The site on the ribosomal silencing factor RsfS poses a problem of mixed chemistry. Aromatic and aliphatic side chains lie among acidic and basic ones, so a binder must cover a greasy surface while accommodating the charges around it. The binder here is a 64-residue minibinder that meets the site with two helices.

Target sequence: MSKRAAPAKTALPTAERLALVQEVLASKKVEDILSLDLRSLGYLLCDYFVIGTAESDRQAQAAVDGILTRLKEVEGPLDSYRVEGYEVGQWILLDLGDIIVHVQQPEVRRYYRLEELWGDAKQYPYA

Starting binder: SVEEEIEAHREMLKAFKDLFLYLRENGASAEVLEEARRLLIDSFRSAAEKSVEVIERERERERQ

Backbone model:
Amino acid sequence: MSKRAAPAKTALPTAERLALVQEVLASKKVEDILSLDLRSLGYLLCDYFVIGTAESDRQAQAAVDGILTRLKEVEGPLDSYRVEGYEVGQWILLDLGDIIVHVQQPEVRRYYRLEELWGDAKQYPYA
Amino acid sequence: SVEEEIEAHREMLKAFKDLFLYLRENGASAEVLEEARRLLIDSFRSAAEKSVEVIERERERERQ
Repeated sequence: MSKRAAPAKTALPTAERLALVQEVLASKKVEDILSLDLRSLGYLLCDYFVIGTAESDRQAQAAVDGILTRLKEVEGPLDSYRVEGYEVGQWILLDLGDIIVHVQQPEVRRYYRLEELWGDAKQYPYA
Repeated sequence: SVEEEIEAHREMLKAFKDLFLYLRENGASAEVLEEARRLLIDSFRSAAEKSVEVIERERERERQ
């Protein structure tokens, strides 16, 4: 790909970021991918949560790494982001600002039930 | 118990969610809302860090 075709990279619109996040999670075999639309809550925290289930720490780490790699390829250097829980890999949180991604191993997903805590958000399974 | 520890942490997450909504509804500044957001993210980190113990106990129970 030539740099002439993309003079300056810019952040994707949130809807395109959301689609990219979902696609990377699926490509890494993350299961039960669920998007929570928090915009009805007044855009206080972020626009979306995305929650997915990874079977191992390595799979969870690969999913988060993949999201960051793909976003940097499309948008250029990310202005800011925060990753929590990466080394342990049982629950990795990736805060992109407009989207917060939760990659949880099955037991964590079942115990914390974040979709229930944010049950007031509209929720959309990914394919 | 595992269930009690999880519920306590879920209640903490809900409390920070409610605080954020309260602050927004009462006209808190963007700076205050950003700090409240950071506190909620920190509470997720705390839950993630403690999940090791929870999972280890659950796996022990399942071996019975």

All structures and outcomes are computed by comparing predicted complexes, and none is measured. Every edit is to the binder. Each mutant is built on and compared with the working design, the best so far, and its edits are dropped unless stated otherwise.

The first mutant combines R10V, A47W and V52T. In helix 1, R10 hydrogen-bonds to the backbone of target Y112, lies against L117 and pairs with E116. In helix 2, A47 touches target W91 and Y112, and V52 touches V88 and Q90. On a quick pass, the set seems to hurt predicted binding severely. The complex cannot be modelled with confidence, so any cause is conjecture: valine lacks arginine's reach and charge, and tryptophan may not fit an alanine's space.

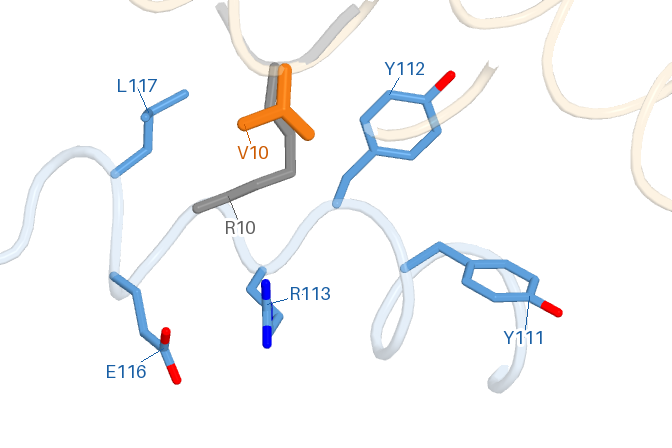
R10V near target Y112, E116 and L117, with the old side chain gray, the new one orange and target residues blue. Each close-up shows one of several predicted models, with close polar atoms joined by dashes; a bond that most other predictions lack is treated as absent in the text.

R45K and V54F alter helix 2, where R45 sits between target E84 and the like-charged R82, and V54 rests on Y111. For predicted binding, the pair is essentially inconsequential. K45 forms a salt bridge with target E84, while F54 finds no lasting partner. A gain may offset a loss, or neither position may matter much.

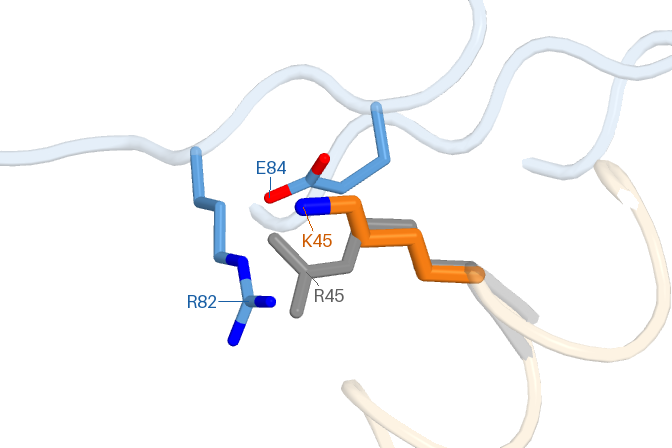
R45K with target R82 and E84.

D42Q and I55S replace a salt bridge to target R82 and a side chain nestled against Q90, E107 and V108. The expected effect on affinity is strongly detrimental. Q42 leaves the target, and S55 makes only a hydrogen bond to target Q90, probably poor compensation for the lost charge pair and nonpolar cover.

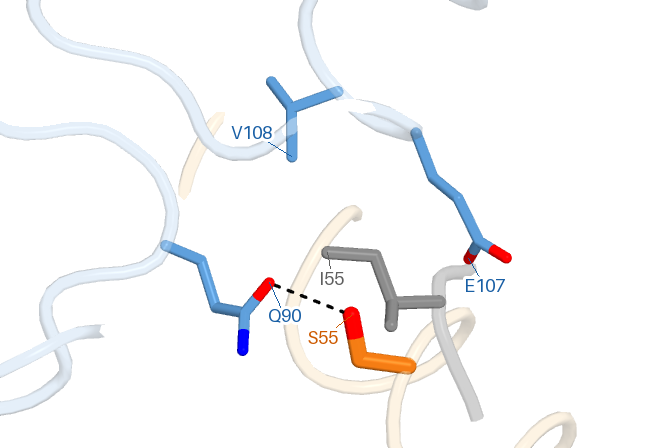
I55S with target Q90, E107 and V108.

R24M and R37L exchange arginines for nonpolar residues. R24 lies on target L44, while R37 pairs with D95 and hydrogen-bonds to the backbone of L45 and G97. Carrying both, the binder is predicted to bind far worse than the working design. M24 shifts to target G42 and Y43, and L37 retains only L45, which binder F20 and L40 cease to touch. Losing the polar anchoring of R37 plausibly contributes.

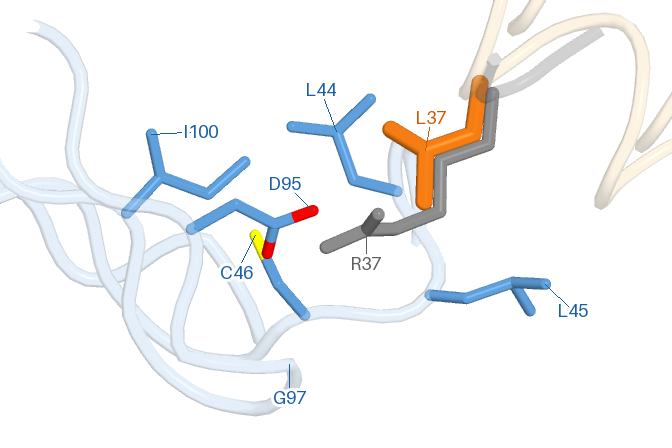
R37L with target L45, D95 and G97.

H9D and S51A come next. H9 leans on target Y112, and S51 only grazes Q90 and V108. This mutant is predicted to bind the target better, and it becomes the working design. D9 adds a hydrogen bond to target Y112, A51 settles against V108 and Y112, and binder R10 gains a bond to the R113 backbone. A carboxylate suits tyrosine's hydroxyl and a methyl suits a nonpolar niche, so either edit may be responsible.

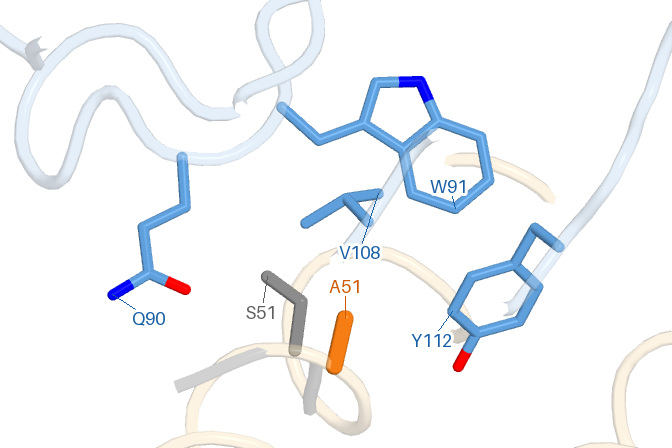
S51A with target Q90, V108 and Y112.

L40F and V52P change helix 2 residues that touch target L45 and target V88 and Q90, respectively. Relative to the working design, the mutant is expected to bind worse. F40 reaches target F49 and W118 as well, and P52 keeps valine's partners, so the contacts do not explain the decline. Crowding by the ring or helix strain from proline might.

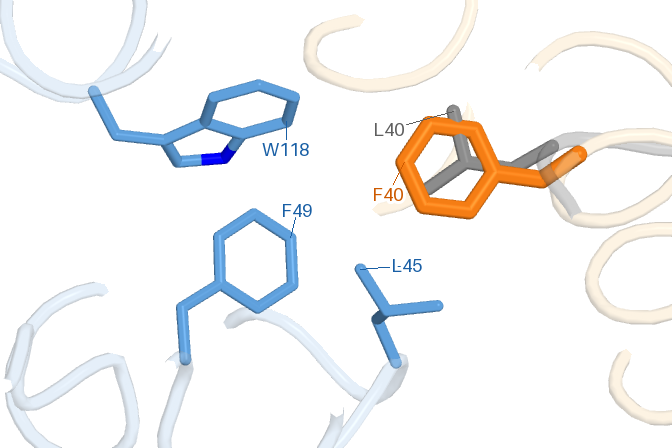
L40F with target L45, F49 and W118.

K17W, I41W and A51M all add bulk. K17 touches target W118, bonds to the L117 backbone and pairs with D120; I41 lies on target R82 and L93; A51 meets V108 and Y112. A quick pass suggests serious harm to predicted binding. W41 and M51 touch more of the target, but binder positions 10, 17 and 42 lose their salt bridges. The larger side chains may displace charge pairs that extra packing cannot replace.

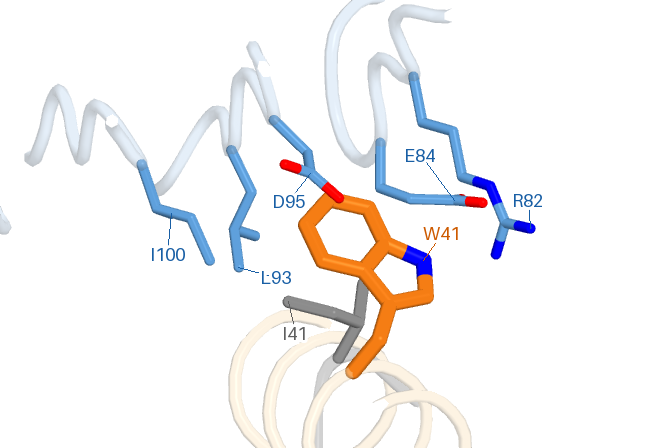
I41W with target R82, E84, L93, D95 and I100.

The next mutant carries R10H, L21V and I41L. R10 spans target Y112, R113, E116 and L117, L21 brushes target L41, and I41 rests on R82 and L93. For modelled binding, the combination is very harmful. H10 holds only target Y112, V21 meets Y43, and L41 of the binder trades target R82 for D95. Histidine's shorter reach is a likely factor, though it is not isolated.

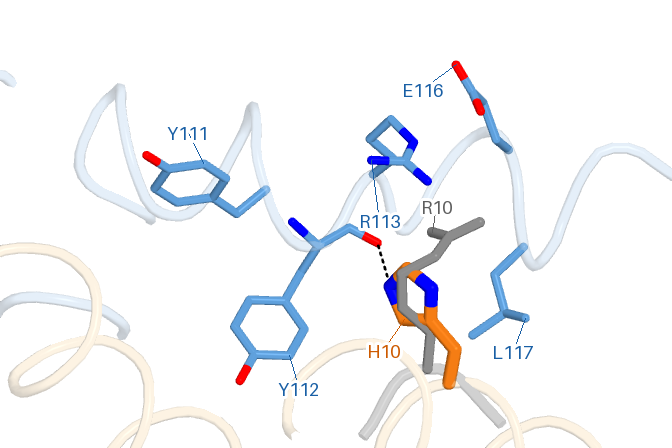
R10H with target Y112, R113, E116 and L117.

I6V shortens a residue lying on target Y111 and Y112, and R10Y replaces the arginine bonded to the Y112 and R113 backbone. The predicted effect on affinity is detrimental. V6 keeps its partners, and Y10 still covers target Y112, R113 and L117, but without the hydrogen bonds or the E116 salt bridge. Packing apparently supplies only part of what arginine offers.

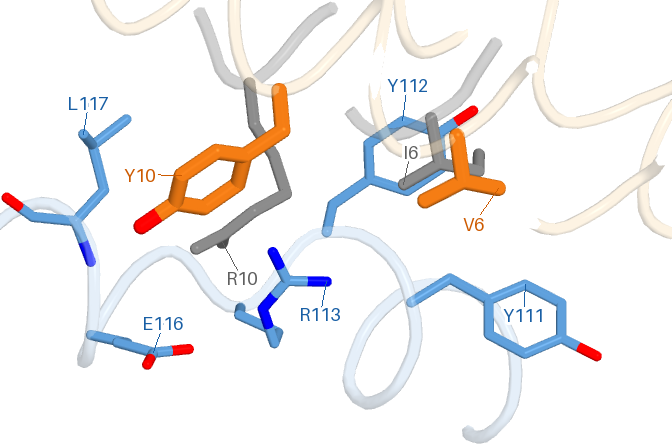
R10Y and I6V with target Y111, Y112, R113, E116 and L117.

R38D, F44K and R59S run along helix 2. R38 scarcely reaches target R82, F44 sits among F49, W91, L93, H102, L114 and W118, and R59 pairs with E107. With these edits, the binder is expected to bind far worse. No reliable arrangement of the complex emerges. Placing a charged lysine in a largely hydrophobic pocket is the most obvious suspect.

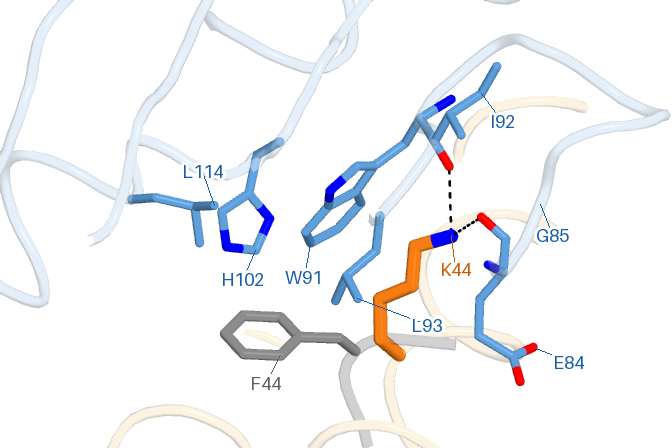
F44K with target W91, L93, H102 and L114.

D9Q, R10N and K17M neutralize helix 1 residues that hydrogen-bond to target Y112, R113 and L117. This mutant is predicted to bind much worse than the working design. Q9 preserves the bond to target Y112, but N10 loses R113 and E116, and M17 lies on Y43 and W118 without lysine's polar links. Binder D42 also parts from target R82. The loss probably stems more from positions 10 and 17 than from 9.

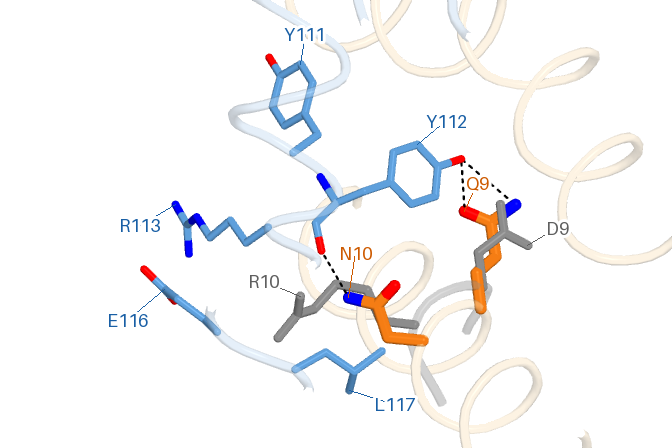
R10N and D9Q with target Y112, R113, E116 and L117.

L19R, Y22E and A48G alter two helix 1 residues with no persistent target partner and an alanine touching target W91. Relative to the working design, the mutant is expected to bind better, and all three edits are carried forward. R19 and E22 stay clear of the target, G48 only skims W91, and binder A51 loses target V108. The contacts leave the gain unexplained. Glycine may give the tryptophan room, or the new charges may suit the helix surface.

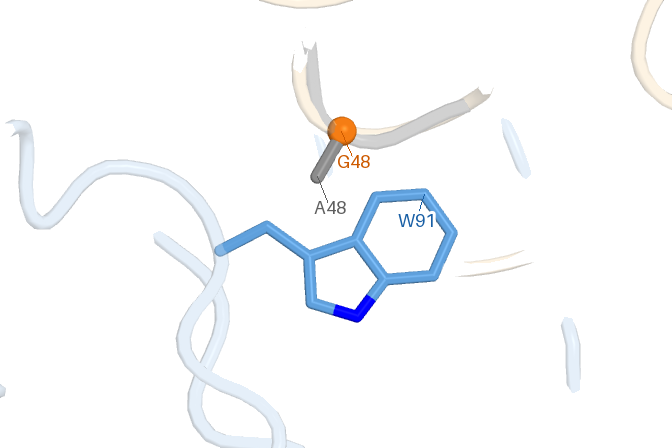
A48G with target W91.

R10I and F20D follow. In the new working design, R10 still bonds to the backbone of target Y112 and R113, though it no longer pairs with E116, and F20 covers target L44 and L45. On a quick pass, predicted binding seems badly hurt. I10 merely touches target Y112, and D20 abandons the leucines for Y43. Each residue appears mismatched: one cannot hydrogen-bond, and the other brings charge to a greasy patch.

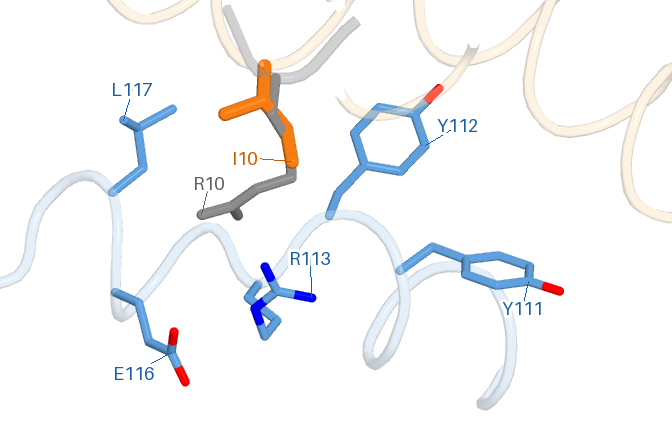
R10I with target Y112, R113 and L117.

L13D and R59I remove a leucine lying on target L117 and an arginine paired with E107. For predicted binding, the pair is highly harmful. D13 hydrogen-bonds to target Y112, binder D9 loses that same tyrosine, and I59 has no regular partner. The new bond seems only to replace an existing one, at the price of a charge beside leucine and a lost salt bridge.

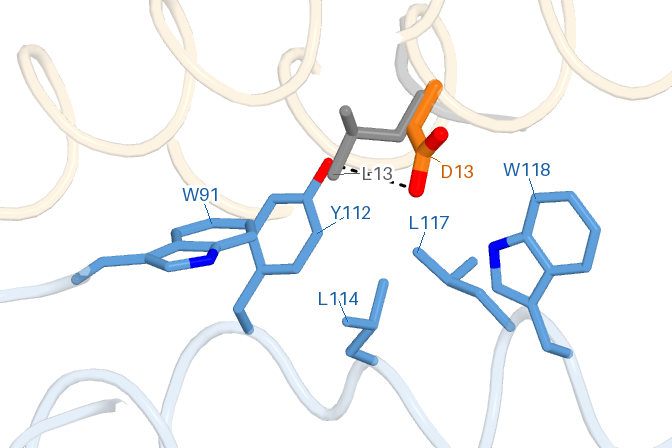
L13D with target Y112, L114, L117 and W118.

The next edits are L21Y, R24Q and A47F. L21 now touches target Y43, R24 bonds to the backbone of target L41 and G42, and A47 meets W91 and Y112. The computed effect on affinity is detrimental. Y21 stays on target Y43, Q24 bonds to the backbone of G42 and L44, and F47 keeps Y112 but loses W91. As with tryptophan earlier, a ring may be too large for position 47.

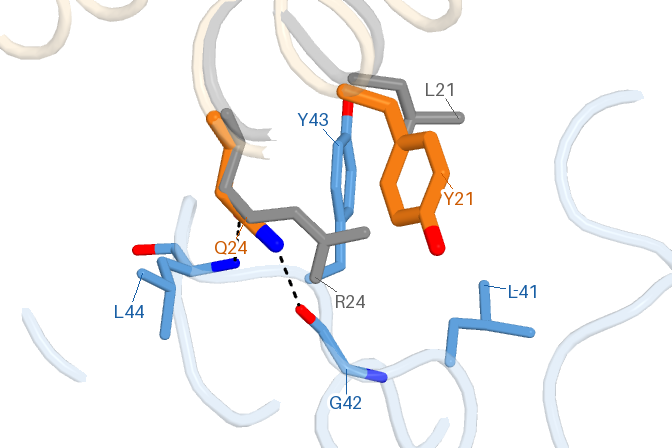
R24Q and L21Y with target L41, G42, Y43 and L44.

F20L, R38K and A51H change residues that cover target L44 and L45, graze R82 and touch Y112, respectively. Carrying them, the binder is predicted to bind worse. L20 reaches only target L45, K38 remains marginal, and H51 adds E107, V108 and Y111. Thinner cover of the leucines or crowding at position 51 could be at fault.

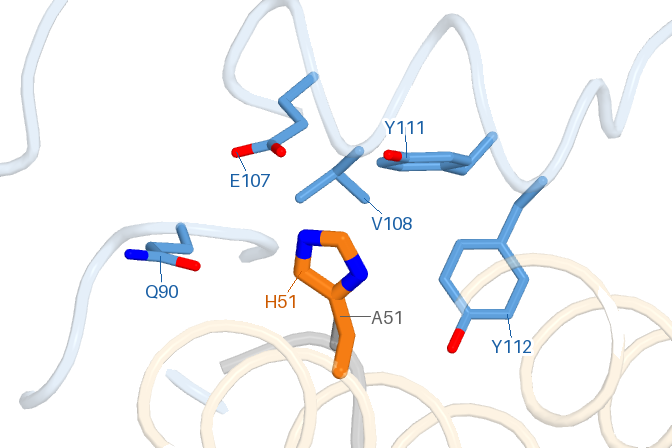
A51H with target E107, V108, Y111 and Y112.

R10Q and A51R both replace residues that lie against target Y112. The mutant is predicted to bind the target far worse than the working design does. Q10 retains only a bond to the backbone of target Y111. R51 hydrogen-bonds to Y112, but binder I6 loses that tyrosine and A47 loses target W91. Glutamine seems unable to reproduce arginine's hold, and the long R51 may unseat its neighbours.

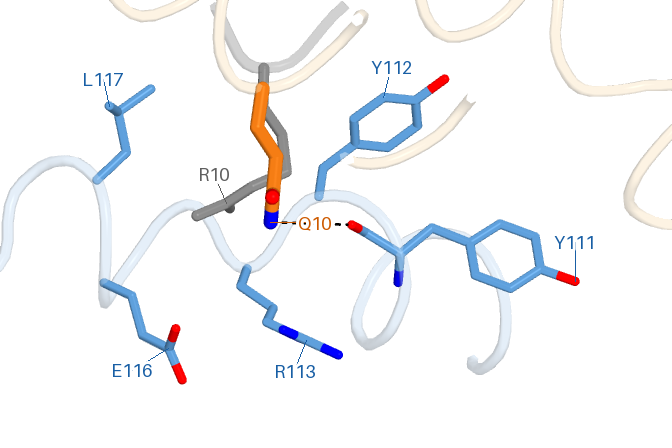
R10Q with target Y111, Y112, R113 and L117.

Another mutant combines I41F, F44H and A51V. I41 rests on target R82 and L93, F44 fills the pocket lined by F49, W91, L93, H102 and L114, and A51 touches Y112. Relative to the working design, the mutant is expected to bind far worse. F41 and V51 gain partners, and H44 hydrogen-bonds to target W118 but loses W91, L93 and L114. As with lysine, polarity appears ill suited to this pocket, although the added bulk may share the blame.

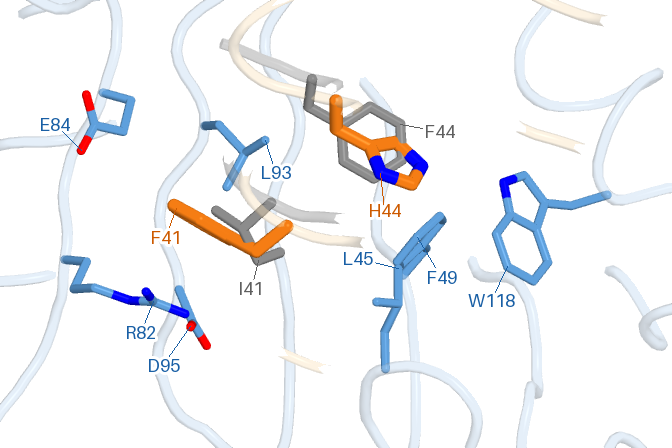
F44H and I41F with target F49, R82, L93, D95 and W118.

The best design carries H9D, L19R, Y22E, A48G and S51A. Its interface is modelled with confidence, and it is predicted to bind far better than the starting binder.

Final binder: SVEEEIEADREMLKAFKDRFLELRENGASAEVLEEARRLLIDSFRSAGEKAVEVIERERERERQ

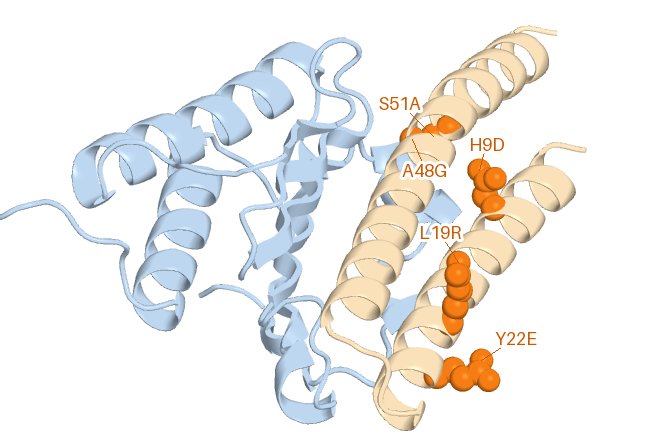
The final complex, with the target pale blue, the binder pale orange and side chains that differ from the start as orange spheres.

Because the edits always come in groups, the preferences at individual positions are inferences. The predictions favor a hydrophobic core on the binder: F44 in the aromatic-lined pocket, F20 over target L44 and L45, L13 on target L117, and aliphatic residues at binder positions 40, 41 and 55. They favor small side chains at 47, 48 and 51, facing target W91 and Y112, and a hydrogen-bonding partner for that tyrosine at 9.

Around this core, they favor long basic residues that reach the target's backbone, namely R10, K17, R24 and R37; every mutant lacking R10 is predicted to bind worse. They also favor keeping binder K17, R37, D42 and R59 paired with target D120, D95, R82 and E107, respectively. Binder positions 45 and 54 appear more tolerant. The changes to avoid are polar groups in the hydrophobic core, loss of the basic anchors, and added bulk at 41, 47 or 51, even when it touches more of the target.